Reading a minibinder interface, one design at a time

The target is a fasciclin domain-containing protein from Asaia: MSSSHMYHASTKSETSSPVAYQEPPTFSFSDRPLLDNISASLELADYRKALRQSAMFARLGRNGPFTVFAIPNEPFERYAAQVPGGLMNPQNATTLRQILGYTIVRGNWSPAGLNATMKRLKSDRIALKTLGGDALTLQRDASSGQFTLVNMTGRVARIWLNGAPQSNGTLYITQDILPPRG

The starting minibinder has 74 residues: NKLEALALTFEEMREFGRNLKSSLTFKEANKKFLKVLKKLVKKYGHYFNKEELASIIIQNTHYFIKVFLRKKAQ

The two are predicted to dock like this:
């Protein structure tokens, strides 16, 4: 971990949403892969553990690039507690894989790449095929330029960290968990 | 290795935060936090240089304050 890059990641001007959440220092280094930066963030500790338990950790270490919409601890914990037996219980392994697969898209969808694609398509919406196979809609608000995620049933998640570059892709951090449906 | 030590450090702090009792005053909670933090630095600190440790300590401190305030609001 480069010490100079840690101080860059702590700037508060990089927030993507006007919610009242007080951001922790975010440690993201552009010369490190997704898994390194995810592992270096306490706010993503539950997400990292879920990736390891579901075998998604190994997939992210192979054949990139990937775009990841990582889930912070609070929304992850809140959702997991509502799943009968707990989301991390092995009885819920299929559900866990579905949720995690919905957070990962092949390709490097940087904010610049998203904006360029939206401009080319003359649309503020892009449907991205996630690793789990279900479509995740990325929507840009015309007035603010901010990105949000929309699932297949119309549920919305706002983005807290707006597209940090990684050596093997792009990392976003959402403000809520978003299953494919519901 | 270094990446795994970092991840385990954060998993242990996450578990501390999960189990933090809302009945504690800030002074009591902070004393427990500092004890856990010192334990983690002793256990994993040799994997990290001075600047990396400072970053880890900052992250853990921000996390502790957030969790304490959230639990008081519940």
């Amino acid at each position: 971990m480069s010490s100079s890059h840690m101080y860059h990641a702590s700037t508060k001007s990089e927030t993507s949403s006007p919610v009242a959440y007080q951001e922790p220092p975010t440690f993201s280094f552009s010369d490190r892969p997704l898994l390194d930066n995810i592992s270096a963030s306490l706010e993503l500790a539950d997400y990292r553990k879920a990736l390891r338990q579901s075998a998604m950790f190994a997939r992210l270490g192979r054949n990139g690039p990937f775009t990841v919409f990582a889930i912070p601890n609070e929304p992850f914990e809140r959702y997991a507690a509502q799943v009968p037996g707990g989301l991390m219980n092995p009885q819920n392994a299929t559900t866990l894989r579905q949720i995690l697969g919905y957070t990962i898209v092949r390709g490097n969808w940087s904010p610049a790449g998203l904006n360029a694609t939206m401009k080319r398509l003359k649309s503020d919406r892009i449907a991205l095929k996630t690793l789990g196979g279900d479509a995740l809609t990325l929507q840009r608000d015309a007035s603010s330029g901010q990105f949000t995620l929309v699932n297949m049933t119309g549920r919305v998640a706002r983005i807290w960290l707006n597209g940090a570059p990684q050596s093997n892709g792009t990392l976003y951090i959402t403000q809520d968990i978003l299953p494919p449906r519901g | 290795n270094k990446l795994e030590a970092l991840a385990l450090t954060f998993e242990e702090m996450r578990e501390f935060g999960r189990n933090l009792k809302s009945s504690l005053t800030f002074k009591e909670a902070n004393k427990k936090f500092l004890k856990v933090l010192k334990k983690l630095v002793k256990k994993y600190g040799h994997y990290f240089n001075k600047e990396e440790l400072a970053s880890i300590i900052i992250q853990n401190t921000h996390y502790f304050i957030k969790v304490f305030l959230r639990k008081k609001a519940q």

The site combines a target loop, Ser41 to Glu43, with nearby helical residues, including Ser39, Ala40, the acidic Asp46 and Glu77, and the basic Arg48 and Arg52. Pro25 and Phe27 add a nonpolar loop surface. The binder meets the site with helices 1 and 3.

Nothing here is measured: both structures and outcomes are computed predictions. Each design is compared with the parent, the best sequence so far.

What happens with R14E, a charge reversal in helix 1?

Result: the design ranks far worse. In the parent, Arg14 forms salt bridges with the target's Asp46 and Glu77 and rests against Asn73. With glutamate, the binder cannot be placed reliably. A negative side chain facing two carboxylates probably turns attraction into repulsion.

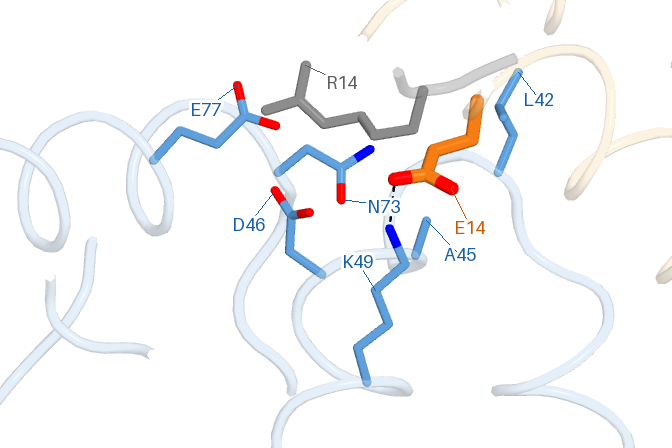
R14E near the target's Asp46, Asn73 and Glu77, with the old side chain gray, the new one orange and target residues blue. Dashes in these pictures mark polar contacts in a single prediction; a bond that most other predictions lack is treated as absent in the text.

How does R18A, one turn along helix 1, compare?

Result: predicted affinity falls. Binder Arg18 also pairs with the target's Asp46, whereas alanine only grazes target Glu77. Losing a positive charge beside this acidic patch is the likely cost.

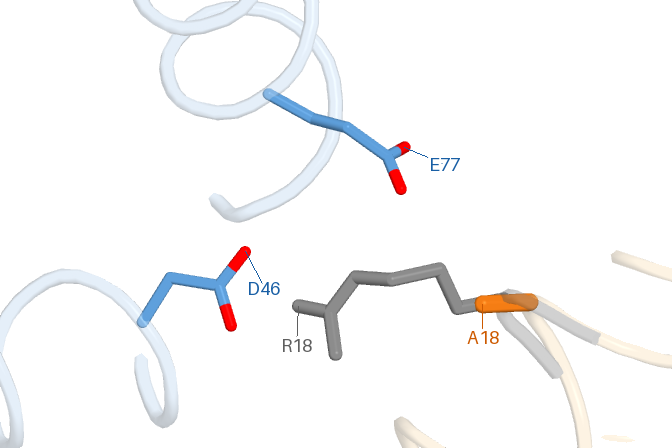
R18A beside the target's Asp46 and Glu77.

What does E51M do in helix 3?

Result: the ranking is essentially unchanged. Neither glutamate nor methionine holds a lasting contact with the target, which may be why the swap matters so little. The starting design remains the parent.

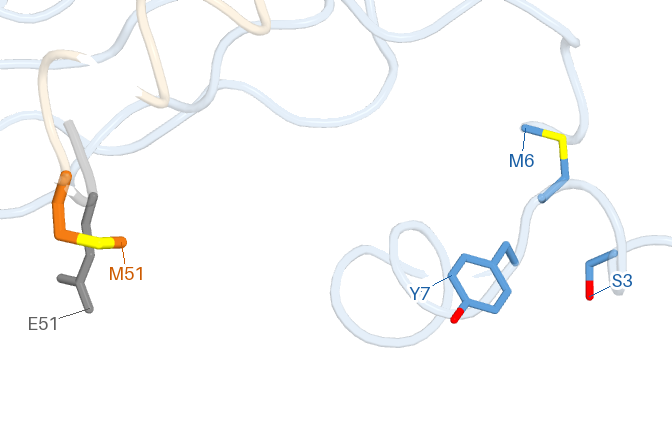
E51M with the target's Ser3, Met6 and Tyr7.

What about S55M and Y63V together, both in helix 3?

Result: the pair underperforms heavily in silico. Binder Ser55 brushes the target's Phe27, while methionine finds no regular partner. Valine, like Tyr63 before it, touches target Leu42, but the binder shifts. Its Gln59 loses a hydrogen bond to the Leu42 backbone and its Lys66 loses a salt bridge to Glu43, though its Arg18 gains contact with Glu77. The smaller valine may seat the helix differently, but the two substitutions cannot be separated here.

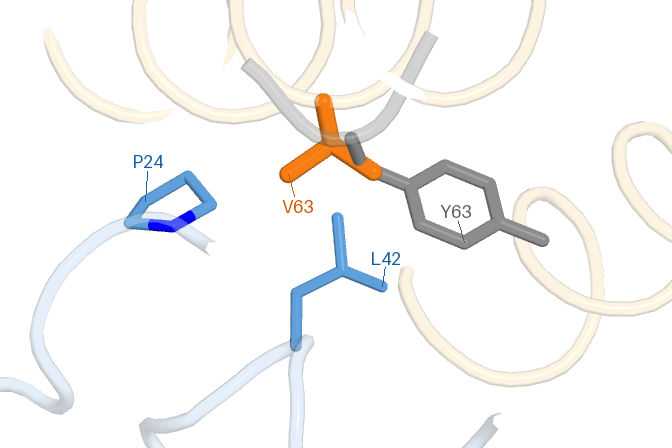
Y63V with the target's Pro24 and Leu42.

What follows from E11Q, which removes a charge in helix 1?

Result: predicted affinity holds about level. Binder Glu11 only skims the target's Arg48 and Lys49, so glutamine probably gives up little by losing touch. Elsewhere, binder Glu52 gains a salt bridge to target Arg32 as binder Arg18 loses its bridge to Asp46. The substitution is not kept.

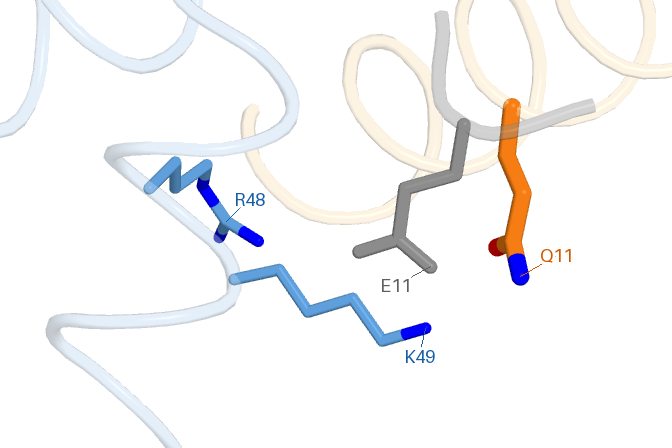
E11Q near the target's Arg48 and Lys49.

How does R70K, a swap of basic residues in helix 3, fare?

Result: it ranks better and becomes the parent. Arg70 has only glancing contact with the target's Glu74 and Glu77, while lysine forms a salt bridge with Glu74, perhaps because its reach suits that carboxylate. Here too, the binder gains the bridge from Glu52 to target Arg32 and loses the one from Arg18 to target Asp46.

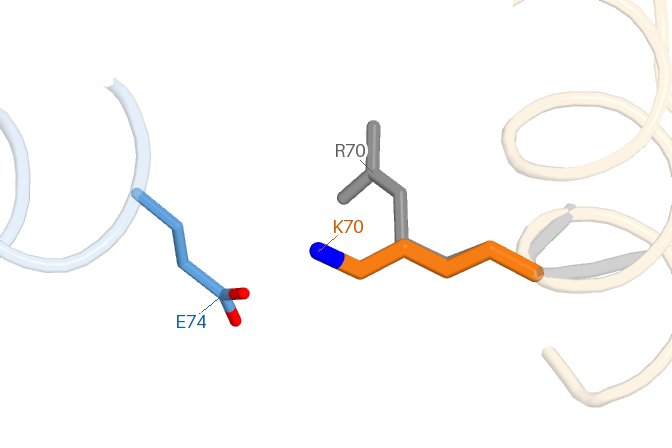
R70K beside the target's Glu74, with the old binder laid onto the new pose.

What comes of pairing L3S in helix 1 with H62D in helix 3?

Result: the design roughly ties with the parent, which stays. Serine trades Leu3's packing against target Asp36 for hydrogen bonds to Ser39 and Arg48. Aspartate gives up His62's contact with target Pro25, and binder Lys70 loses its salt bridge. Gains and losses may cancel.

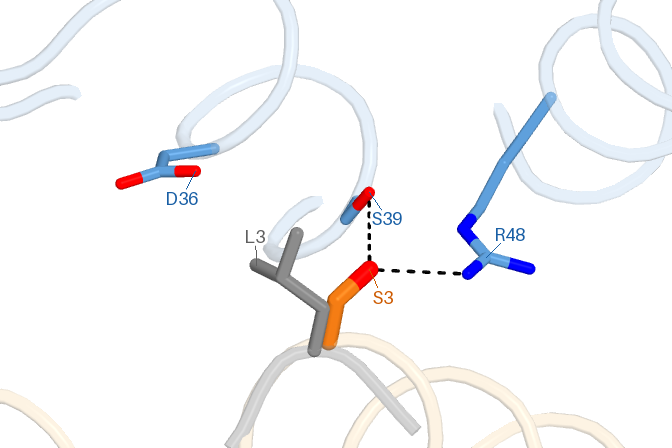
L3S among the target's Asp36, Ser39 and Arg48.

What does a larger aromatic ring, Y63W, do in helix 3?

Result: it is predicted to weaken binding sharply. Both tyrosine and tryptophan lie against the target's Leu42, so the contacts do not explain the drop. The position may need tyrosine's particular shape or its hydroxyl.

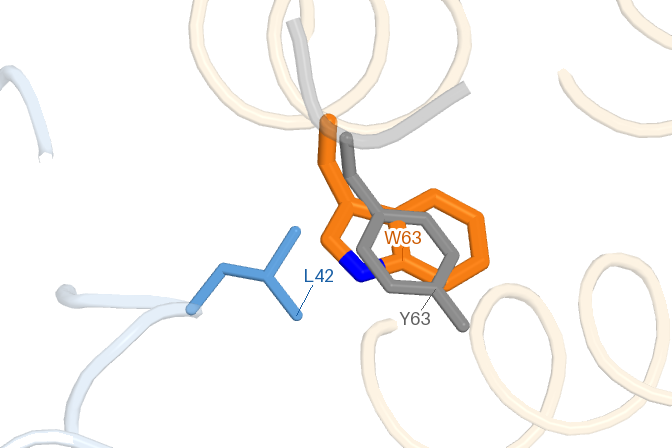
Y63W against the target's Leu42.

How do F10Y in helix 1 and Y63V in helix 3 behave together?

Result: predicted affinity falls steeply. Tyr10 covers the target's Ala40, Ser41 and Leu42 as Phe10 does, and Val63 still meets Leu42, but the binder moves. Its Leu6 leaves target Ser39 and its Arg14 leaves Leu42 and Ala45, while its Arg18 picks up Asp46 and Glu77. Y63V has now appeared in two shifted, much poorer designs, so F10Y cannot be judged alone.

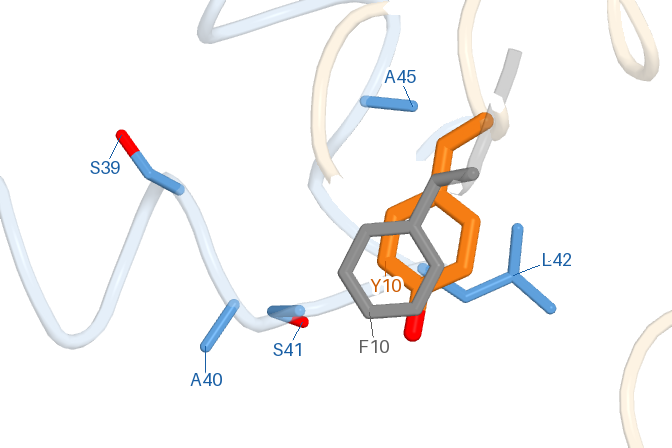
F10Y over the target's Ala40, Ser41 and Leu42.

What about the smaller, more polar side chain of L6T in helix 1?

Result: the ranking hardly moves, and the parent stays. Leu6 sits against the target's Ser39 and Ala40, which threonine scarcely reaches. New contacts may compensate, with binder Leu3 meeting target Ser39 and binder His62 meeting target Pro24.

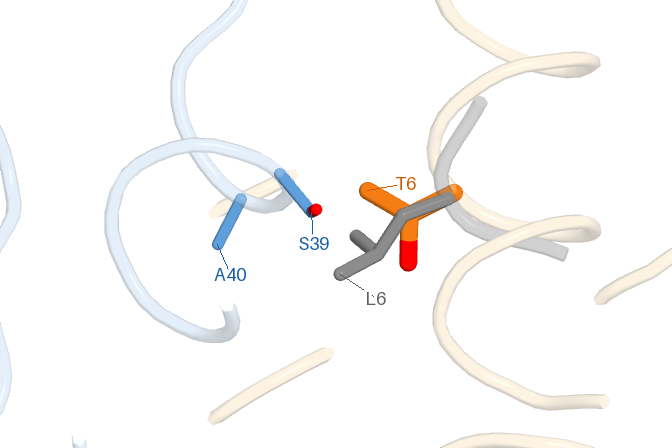
L6T beside the target's Ser39 and Ala40.

What happens when L3N in helix 1 accompanies K66N in helix 3?

Result: the design outperforms the parent in silico, and both substitutions carry forward. Where Leu3 simply leans on the target's Asp36, asparagine hydrogen-bonds to it and contacts Ser39. Asn66 gives up lysine's salt bridge to target Glu43, and the binder repositions. An amide plausibly suits the polar surface around Asp36, but neither substitution is tested alone.

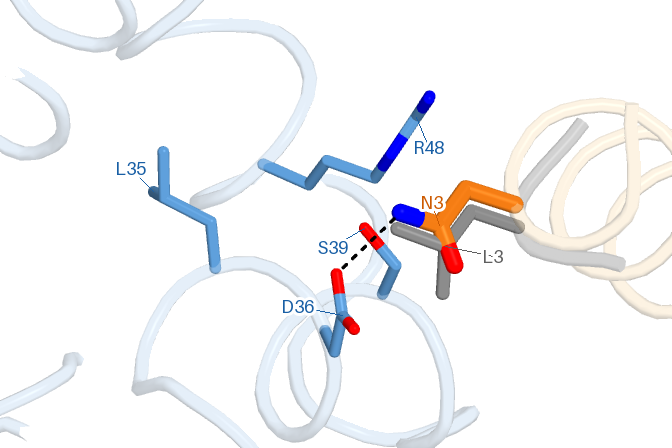
L3N with the target's Leu35, Asp36, Ser39 and Arg48.

What does Y63L, a branched side chain in place of a ring, do in helix 3?

Result: the design ranks far worse. Tyr63 rests on the target's Leu42, but with leucine the binder has no dependable placement. Hydrophobicity alone seems insufficient, which again points to tyrosine's shape or hydroxyl.

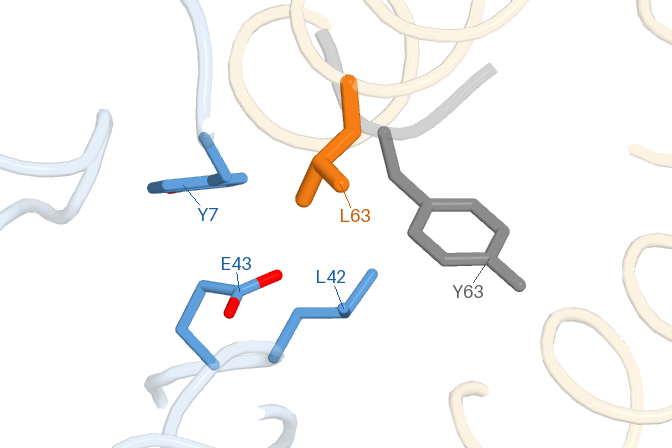
Y63L near the target's Tyr7, Leu42 and Glu43, with the variant laid onto the parent's pose.

How does an aromatic ring in helix 1, L6Y, compare?

Result: predicted affinity rises, making this the parent. Tyrosine contacts the same target residues as leucine, Ser39 and Ala40, so no new partner explains the gain. Its broad ring may cover these small residues in a way neither leucine nor threonine can.

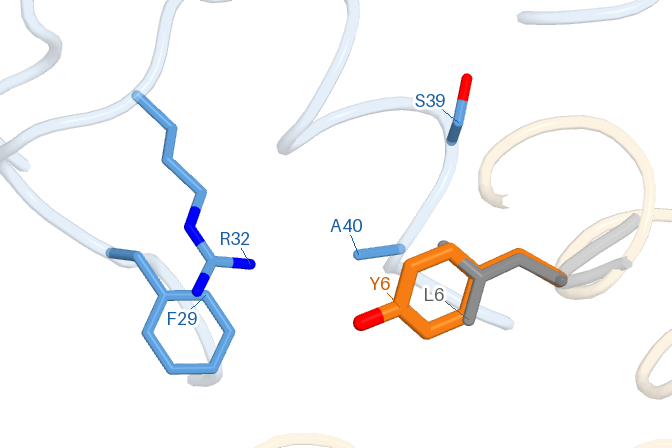
L6Y with the target's Phe29, Arg32, Ser39 and Ala40.

What comes of N60F, which puts a nonpolar ring in helix 3?

Result: predicted affinity stays about the same, and the substitution is not kept. Asn60 just reaches the target's Leu42, and phenylalanine settles against it. With binder Phe10 and Tyr63 already on that leucine, another ring may add little.

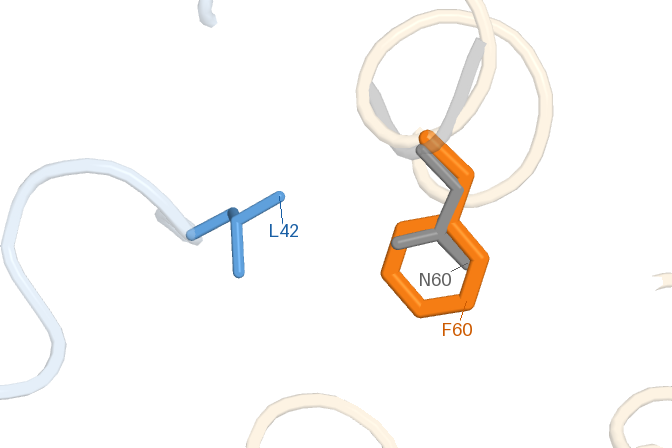
N60F beside the target's Leu42, with the old binder laid onto the new pose.

How does R14Y, a neutral aromatic residue in helix 1, fare?

Result: it underperforms by a wide margin in silico. The parent's Arg14 bridges to the target's Asp46 and Glu77 while lying against Leu42, Ala45 and Asn73. With tyrosine, no trustworthy arrangement of the complex emerges. Alongside R14E, this suggests that the position needs a positive charge, for which bulk is no substitute.

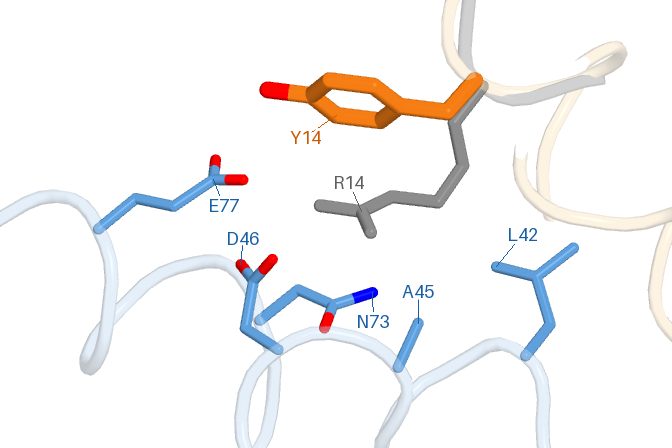
R14Y near the target's Asp46, Asn73 and Glu77, with the variant laid onto the parent's pose.

The best design overall carries L3N, L6Y, K66N and R70K. It ranks far better than the start, and its interface is predicted with confidence.

Its sequence is: NKNEAYALTFEEMREFGRNLKSSLTFKEANKKFLKVLKKLVKKYGHYFNKEELASIIIQNTHYFINVFLKKKAQ

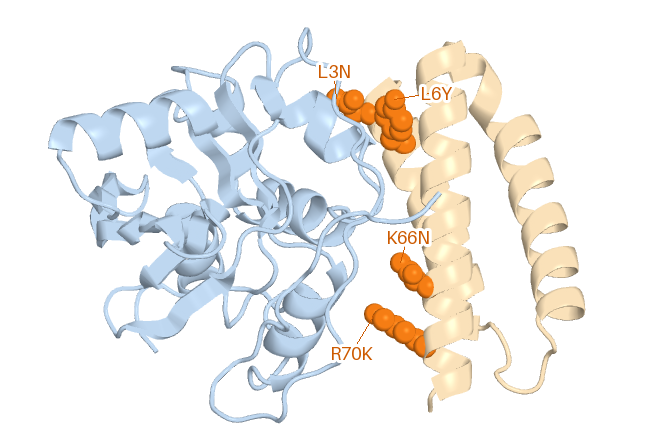
The whole final complex, with the target pale blue, the binder pale orange and the side chains that differ from the start as orange spheres.

The predictions favor a binder anchored by two residues: Arg14, facing the target's Asp46 and Glu77, and Tyr63, resting on target Leu42. Around them, binder Phe10 covers target Ala40 to Leu42, Gln59 hydrogen-bonds to the backbone of that stretch, and Glu4 and Glu52 pair with target arginines, though no design isolates their contributions.

They also favor tyrosine at binder position 6, over the target's Ser39 and Ala40, with arginine at 18 and lysine at 70 near the target's acidic residues, although neither of those two keeps a salt bridge in the final complex. Asparagines at 3 and 66 help as a pair, while the substitutions tried at 11, 51 and 60 make little difference. The changes to avoid are removing or reversing the charge at 14, trimming 18 to alanine, and replacing Tyr63 with either a larger ring or an aliphatic side chain.